Designing a minibinder for the sheet face of a phage protein

The surface this binder covered was a stretch of beta strands on a phage protein, with loops at one end. Hydrophobic side chains lay among polar ones on the strands, and the loops carried several acidic residues. Nothing here was measured: every structure and every effect on binding is a prediction.

Target sequence: MPVTFEQLRIMMKESGMPVYRDDAPTTAEYPYIVYEFVNEQYKRSSNKVILDLPLYQIAVITDGTELDYKPLKEVFNQYGVEYSQFDGIPYDENDATITQFITMVRCVNE

Starting binder: SAPEAVEELLADLRRELIDVVRNSDDEGDLEDVKREFKSRLFDLKRQYPMDDEFWNNALDQINAQVITYRIMYRIARRRQ

Predicted complex (target, then binder):
């Protein structure tokens, strides 16, 4: 299901995790969500832009496991959101590991 | 082939971004890496006849990896 950015923002909040645009404060407690605008594509008809298609990257930041992104995935599945796969990117092998679980959503805005 | 060349470019990008996260005192180095790899991508585009969707997808992946490692850089520096 195509979603607007405003709907996407509401869905991220429904996951129950704190949600931050671009960067989280140093006091943020794991897990939390950071999202960022990546780019915007346009759909055209008769040489006119008819739809804006912004792409957002969404990261669940955690010191735990892949189970921590599941509440967000469940919300997306509930609303039929088309998201890419969640890719886990760990940081630091010798300390407590912080992992980003990353997906992307292409929105539709008019 | 163009898919193999882009795969190699993205693997090189990841290695350079990881190096910045581990070794650089300047977050701005991530933006320098982004510019370098966008330039390399445009060089590949001139060599291979692929549709715009292919190249837009590759560009999306460069932008996304830089965002990912910028977050990682900030986390790493806060924990020091």
């Amino acid at each position: 299901m195509p979603v607007t950015f405003e709907q996407l923002r509401i869905m991220m909040k429904e996951s129950g995790m704190p949600v931050y645009r671009d960067d989280a404060p140093t006091t943020a407690e794991y897990p939390y969500i950071v999202y960022e605008f990546v780019n915007e594509q346009y759909k055209r008809s008769s040489n006119k832009v008819i739809l804006d298609l912004p792409l957002y990257q969404i990261a669940v930041i955690t010191d735990g496991t892949e189970l921590d992104y599941k509440p967000l995935k469940e919300v997306f599945n509930q609303y039929g959101v088309e998201y890419s796969q969640f890719d886990g990117i760990p940081y630091d092998e010798n300390d407590a590991t912080i992992t980003q679980f990353i997906t992307m959503v292409r929105c539709v805005n008019e | 082939s163009a898919p193999e060349a882009v795969e190699e470019l993205l693997a090189d990008l990841r290695r350079e971004l990881i190096d910045v996260v581990r070794n650089s005192d300047d977050e701005g180095d991530l933006e320098d890496v982004k510019r370098e790899f966008k330039s390399r991508l445009f060089d590949l585009k001139r060599q291979y006849p692929m549709d715009d969707e292919f190249w837009n997808n590759a560009l999306d992946q460069i932008n996304a990896q830089v965002i990912t490692y910028r977050i990682m850089y900030r986390i790493a520096r806060r924990r020091q």

The 80-residue binder laid its third helix across the strands, from Asp60 near the target's Arg106 to Arg78 beside the target's Asp23. Each trial edited the best design so far, called the template.

Trial 1 made N63F, A64R and R78Q. Asn63 had grazed the target's Val38, Ala64 had met its Gln57 and Met104, and Arg78 had paired with its Asp23. Against the template, the variant was at a large predicted disadvantage. No reliable pose emerged, perhaps because arginine crowded alanine's spot or glutamine gave up the salt bridge.

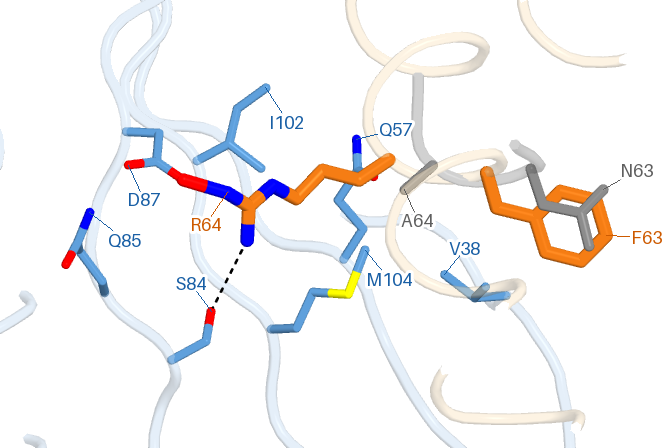
A64R and N63F near the target's Val38, Gln57 and Met104, with old side chains gray, new ones orange and target residues blue. Here and below, any dashes link polar atoms that lie close in one sampled model; some don't hold up in repeat predictions, and the text doesn't count them.

Trial 2 combined D60S, I67N, T68S and I75F. The old residues had touched the target's Arg106, Glu36, Gln57 and Ile98, respectively. Carrying these edits, the binder was predicted to bind far worse. It found no dependable pose, plausibly because charge and packing were stripped from the helix together.

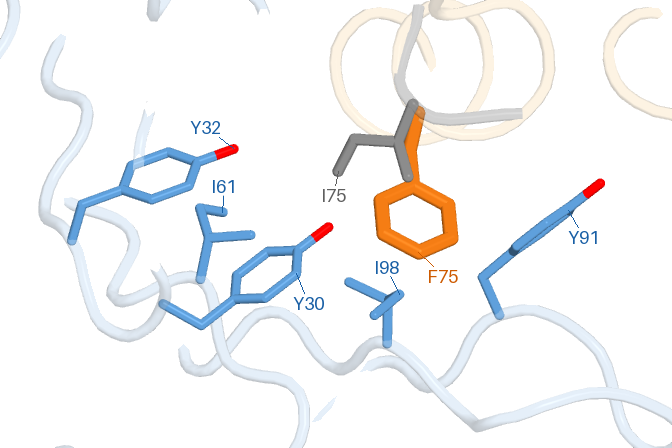
I75F overlaid on the template's pose, near the target's Ile61, Tyr91 and Ile98.

Trial 3 tried N63F, I71L and R78K, at positions touching the target's Val38, Val34 and Asp23, respectively. With these applied, predicted binding was enhanced, and the variant became the template. Phe63 rested on the target's Asn39, Leu71 additionally reached its Ile61, and Lys78 kept the salt bridge. Extra packing with the charge intact may have helped, and N63F now seemed an unlikely sole cause of trial 1's result.

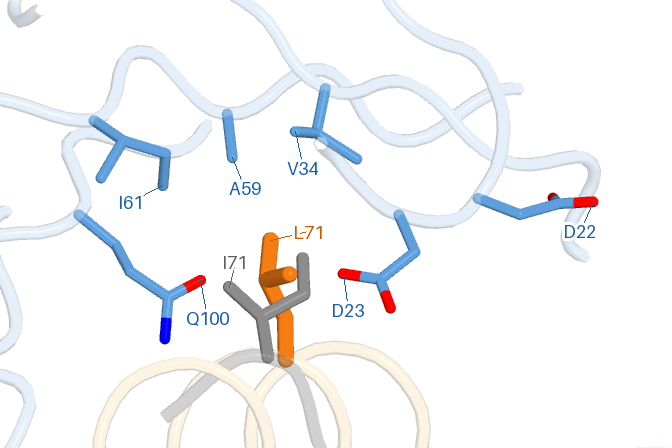
I71L among the target's Val34, Ile61 and Gln100.

Trial 4 made F63L, M72Q and A76L. Phe63 had lain on the target's Asn39, and Met72 and Ala76 on its Tyr91. For this variant, predicted binding deteriorated. Gln72 made only glancing contacts, Leu76 shifted to the target's Asp92 and Asp95, and the binder's Arg79 lost its hydrogen bond to Tyr91. A weakened hold on that ring was a possible cause.

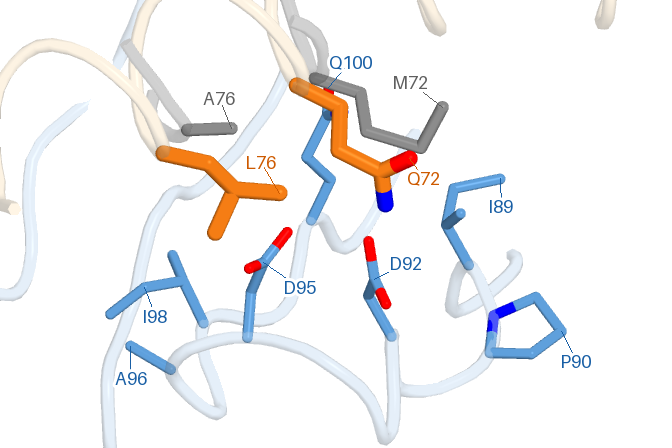
M72Q and A76L near the target's Pro90, Asp92 and Asp95.

Trial 5 brought D51S, L71T and M72Q. Asp51 had no steady contact, Leu71 had touched the target's Val34, Ile61 and Gln100, and Met72 its Tyr91. After these edits, the binder was expected to bind about as before, so the template stayed. Thr71 touched only Gln100, while Gln72 kept Tyr91 and hydrogen-bonded to the target's Pro90 backbone, perhaps offsetting other changes.

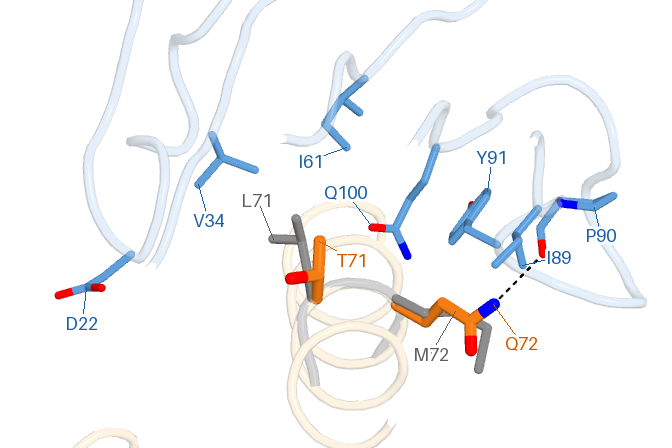
L71T and M72Q near the target's Pro90, Tyr91 and Gln100.

Trial 6 paired R14K, away from the interface, with L71T, again replacing the leucine on the target's Val34, Ile61 and Gln100. Against the template, the predicted advantage went to the variant, and both edits were carried forward. Thr71 kept only Gln100, and the binder's Ile75 gained the target's Ile98. These contacts did not clearly explain the gain, but position 71 apparently needed no large hydrophobic group.

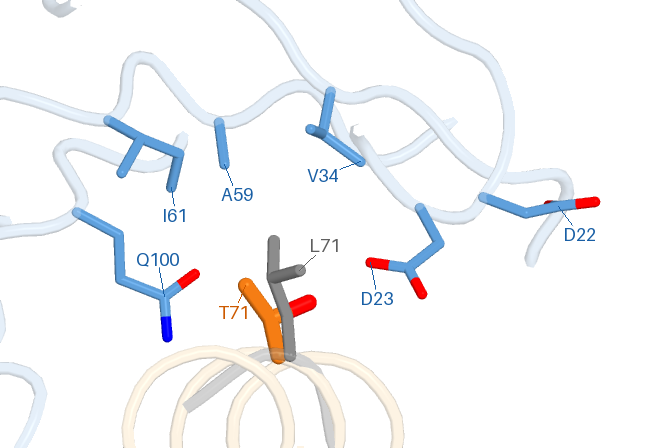
L71T beside the target's Val34, Ile61 and Gln100.

Trial 7 made D60W, R70E, M72W and K78R. Asp60, Arg70 and Lys78 had formed salt bridges with the target's Arg106, Glu36 and Asp23, and Met72 had touched its Tyr91. Carrying these, the binder was expected to bind far worse. No convincing pose remained. Glu70 would face a like charge, and Trp60 would put a bulky ring where a carboxylate had paired.

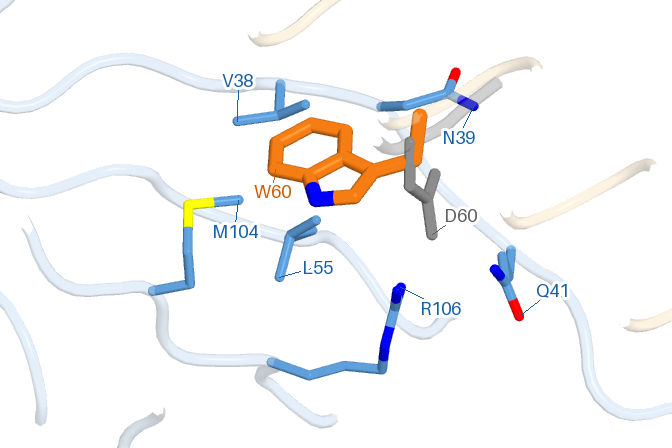
D60W overlaid on the template's pose, near the target's Asn39, Gln41 and Arg106.

Trial 8 tried L30F, at a position with no steady contact, and A76L, where alanine had rested on the target's Tyr91. With these applied, modelled binding was reduced. Phe30 just brushed the target's Glu36. Leu76 still touched Tyr91, but the binder's Arg79 lost its bond to that residue, as in trial 4, suggesting that leucine disturbed the local fit.

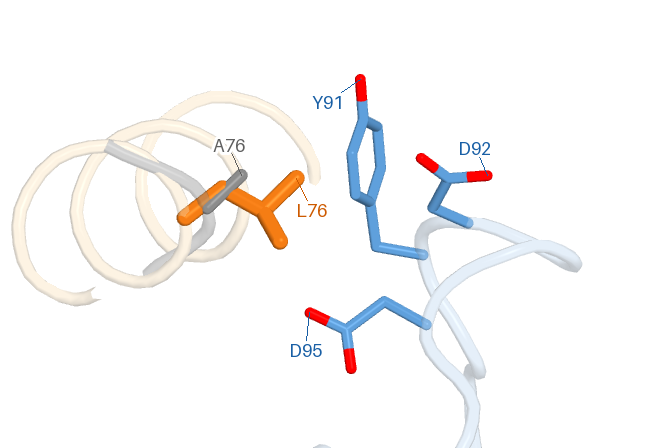
A76L near the target's Tyr91, Asp92 and Asp95.

Trial 9 joined F63L and A76L, whose old residues had touched the target's Asn39 and Tyr91. For this variant, predicted binding deteriorated sharply. Leu63 covered the target's Val38 and Asn39, but Leu76 moved onto its Asp95, a poor partner for a greasy side chain. The binder's Arg79 lost its Tyr91 bond again, and Arg74 its salt bridge to the target's Asp23. Leu76 was the recurring suspect, though never tested alone.

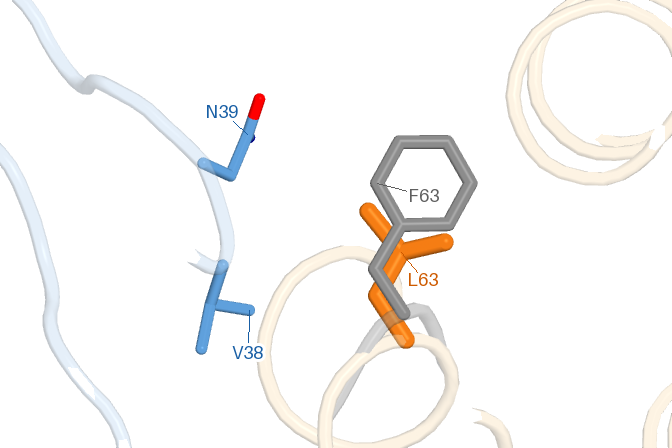
F63L beside the target's Val38 and Asn39.

Trial 10 made A64S, R70K, M72S and I75W. Ala64 had touched the target's Met104, Arg70 its Glu36, Met72 its Tyr91, and Ile75 its Ile61, Tyr91 and Ile98. After these edits, the binder was predicted to bind much more loosely. Ser64 and Ser72 hydrogen-bonded to the target's Gln57 and Gln100, while Lys70 and Trp75 kept their partners. The new bonds may not have repaid the lost packing, and the binder's Arg74 also lost its salt bridge.

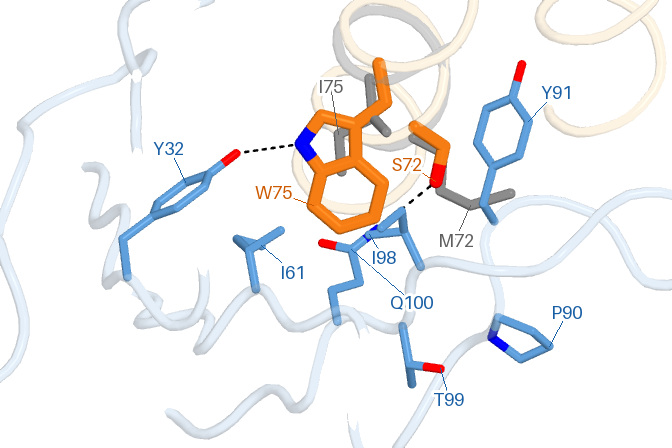
I75W and M72S near the target's Tyr91, Ile98 and Gln100.

Trial 11 combined F37Y, F63L and I75V. Phe37 had no steady contact, Phe63 had touched the target's Asn39, and Ile75 its Ile61, Tyr91 and Ile98. Against the template, the variant was at a predicted disadvantage. Leu63 stayed on Asn39, but Val75 left both isoleucines for Tyr91 and the target's Asp92, and the binder's Thr71 left the target's Gln100. In this combination, the helix may have sat less snugly.

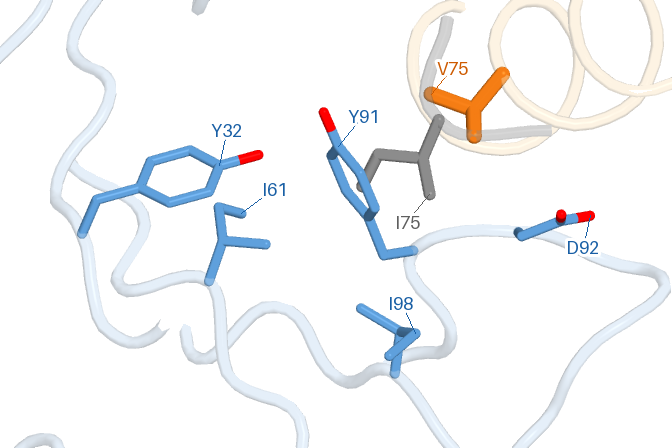
I75V near the target's Ile61, Tyr91, Asp92 and Ile98.

Trial 12 made M50A and E53Q, neither at a steady contact, plus F63L and M72Q, at positions touching the target's Asn39 and Tyr91. Carrying these, the binder was predicted to bind better, and it became the template. The binder's Gln53 and Asn57 hydrogen-bonded to the target's Gln41, and its Arg22 paired with the target's Glu93. Leu63 covered Val38 and Asn39, and Gln72 bonded to the Pro90 backbone while keeping Tyr91. Added polar contacts probably helped, though no single edit could be credited.

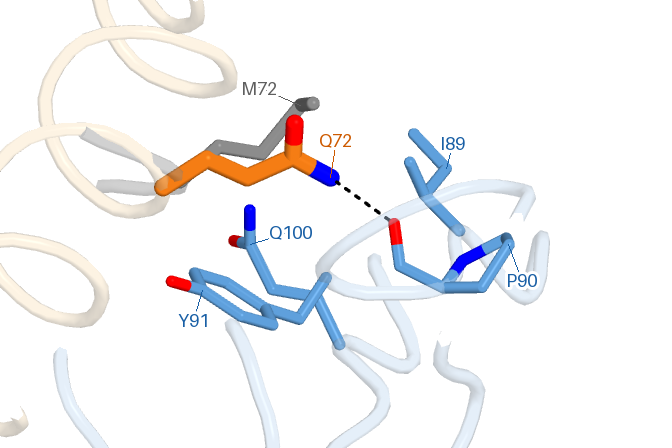
M72Q beside the target's Pro90 and Tyr91.

Trial 13 tried N56H, T68Q and T71Q. Asn56 had touched the target's Gln41, Thr68 its Gln57, Gln100 and Ile102, and Thr71 its Gln100. With these applied, predicted binding was greatly reduced. His56 and Gln68 kept the old partners, while Gln71 turned to the target's Asp22 backbone. The contacts explained little, though longer side chains may have fitted poorly against the sheet.

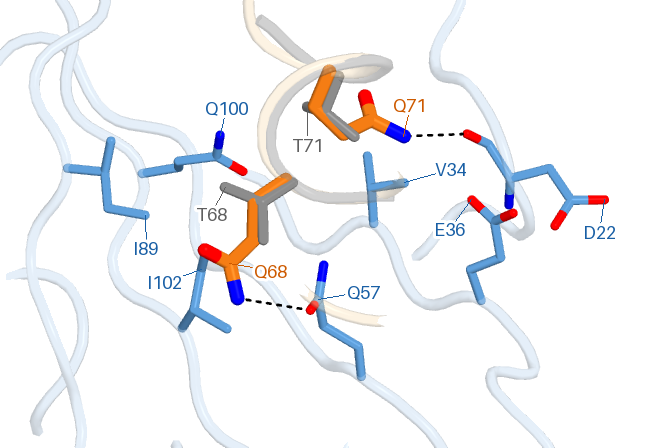
T68Q and T71Q near the target's Asp22, Gln57 and Gln100.

Trial 14 made D60N, A64P, R70Q and A76I. Asp60 and Arg70 had paired with the target's Arg106 and Glu36, and the alanines had touched its Met104 and Tyr91. For this variant, computed binding deteriorated greatly. There was no trustworthy pose, plausibly because the amides could not form salt bridges and proline tends to break helices.

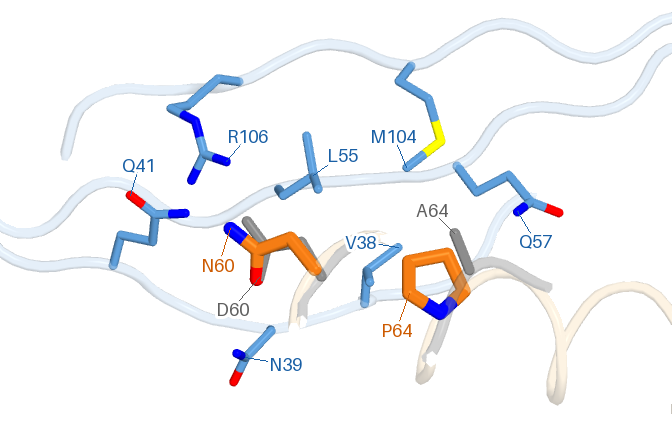
D60N and A64P overlaid on the template's pose, near the target's Gln57, Met104 and Arg106.

Trial 15 brought L63F, R74S and R79M. Leu63 had covered the target's Val38 and Asn39, and the arginines had paired with its Asp23 and Asp95. After these edits, the binder was predicted to bind more loosely. Phe63 kept the same partners, but Ser74 offered only a hydrogen bond to Asp23, and Met79 only packing on the target's Tyr91. Losing positive charge beside acidic loops was the likely cost.

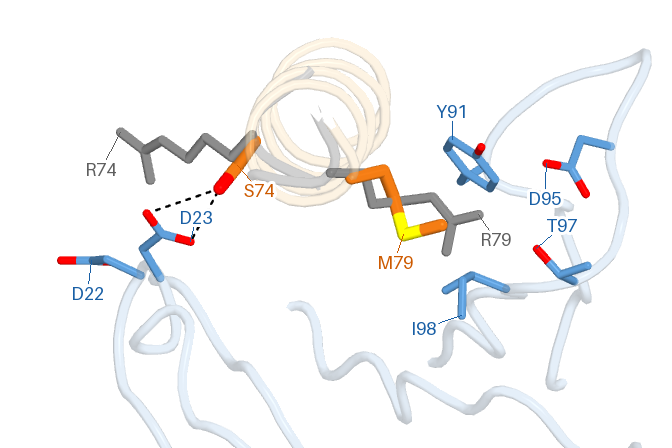
R79M and R74S near the target's Asp23, Tyr91 and Asp95.

Trial 16 combined L63G, I67M and K78R. Leu63 had touched the target's Val38 and Asn39, Ile67 its Glu36, Val38 and Gln57, and Lys78 its Asp23. Against the template, the variant was predicted to fall far behind. Arg78 kept lysine's contacts, but Gly63 hardly reached Val38, and Met67 traded Gln57 for the target's Phe37. Glycine probably cost both packing and helix stability.

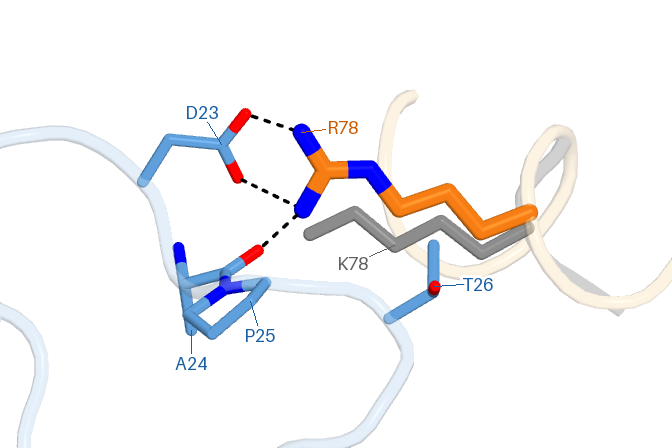
K78R beside the target's Asp23, Ala24 and Thr26.

Trial 17 paired R22L and D60Y. Arg22 had formed a salt bridge with the target's Glu93, and Asp60 had engaged its Asn39, Gln41, Leu55 and Arg106. Carrying these, the binder was expected to bind far worse. As with every replacement of Asp60, no credible pose appeared, suggesting that its small, charged side chain anchored the helix.

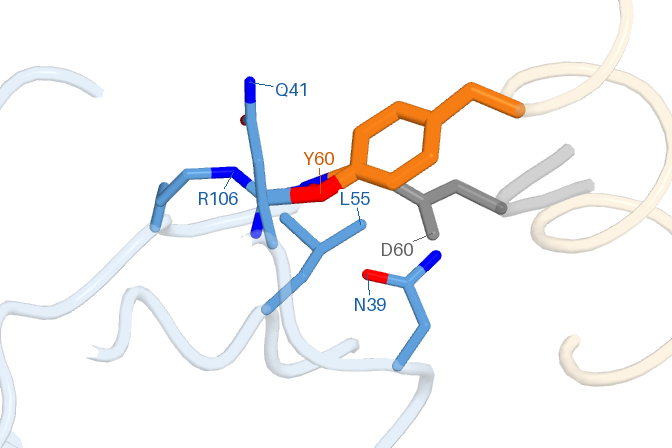
D60Y overlaid on the template's pose, near the target's Asn39, Gln41 and Arg106.

Trial 18 made D19H, D29K and D32R, none at a steady contact, and I75V, where isoleucine had touched the target's Ile61, Tyr91 and Ile98. With these applied, predicted binding was maintained, and the template stayed. Unlike in trial 11, Val75 held both isoleucines, which may explain why it was tolerated. The other new residues made no lasting contact.

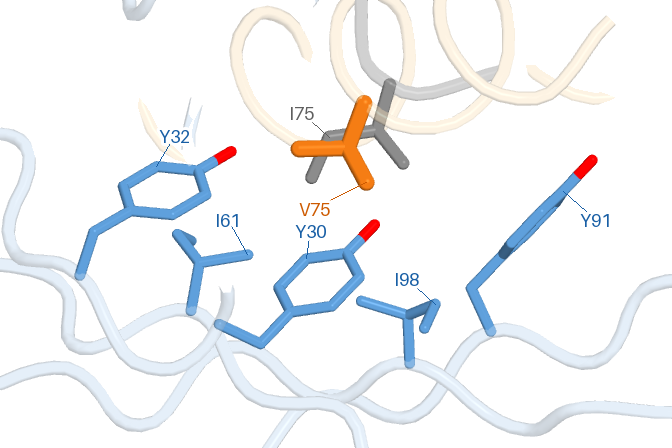
I75V among the target's Ile61, Tyr91 and Ile98.

Trial 19 tried T68Y and I75M. Thr68 had hydrogen-bonded to the target's Gln57, and Ile75 had touched its Ile61, Tyr91 and Ile98. For this variant, predicted binding deteriorated steeply. Tyr68 lost Gln57, Met75 lost Tyr91, and the binder's Gln72 and Arg79 lost hydrogen bonds to the target's Pro90 and Thr97. The large ring may have pushed the helix out of position.

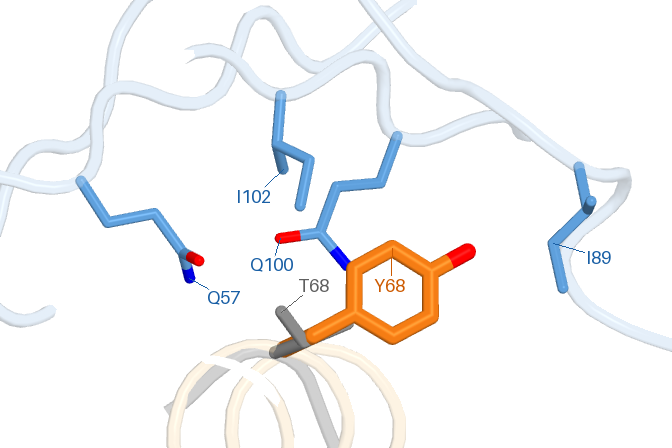
T68Y near the target's Gln57, Gln100 and Ile102.

The best design overall came from trial 12. It differed from the start by R14K, M50A, E53Q, N63L, I71T, M72Q and R78K, and was predicted to bind far better, with a confidently modelled interface.

Final binder: SAPEAVEELLADLKRELIDVVRNSDDEGDLEDVKREFKSRLFDLKRQYPADDQFWNNALDQILAQVITYRTQYRIARKRQ

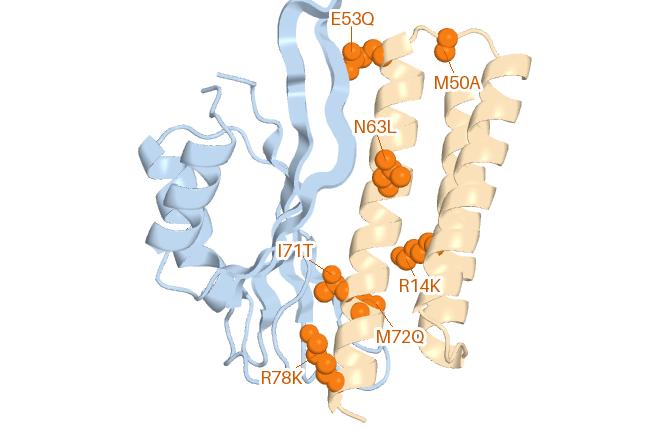
The final complex, with the target pale blue, the binder pale orange and side chains that differ from the start as orange spheres.

The predictions favored a close-fitting helix with matched charges, although edits always came in groups, leaving individual roles inferred. On the binder, that meant Asp60 against the target's Arg106, Arg70 against Glu36, Arg74 and Lys78 against Asp23, and Arg79 against Asp95. Between these, the models preferred compact Ala64 and Thr68, threonine at 71, and hydrophobic side chains at 63, 67 and 75, the last reaching the target's Ile61 and Ile98. Glutamines at 53 and 72 supplied hydrogen bonds to the target's Gln41 and Pro90 backbone. The changes to avoid, by these predictions, were replacing Asp60, removing the positive charges, enlarging positions 64, 68 or 76, and putting glycine or proline into the binding helix.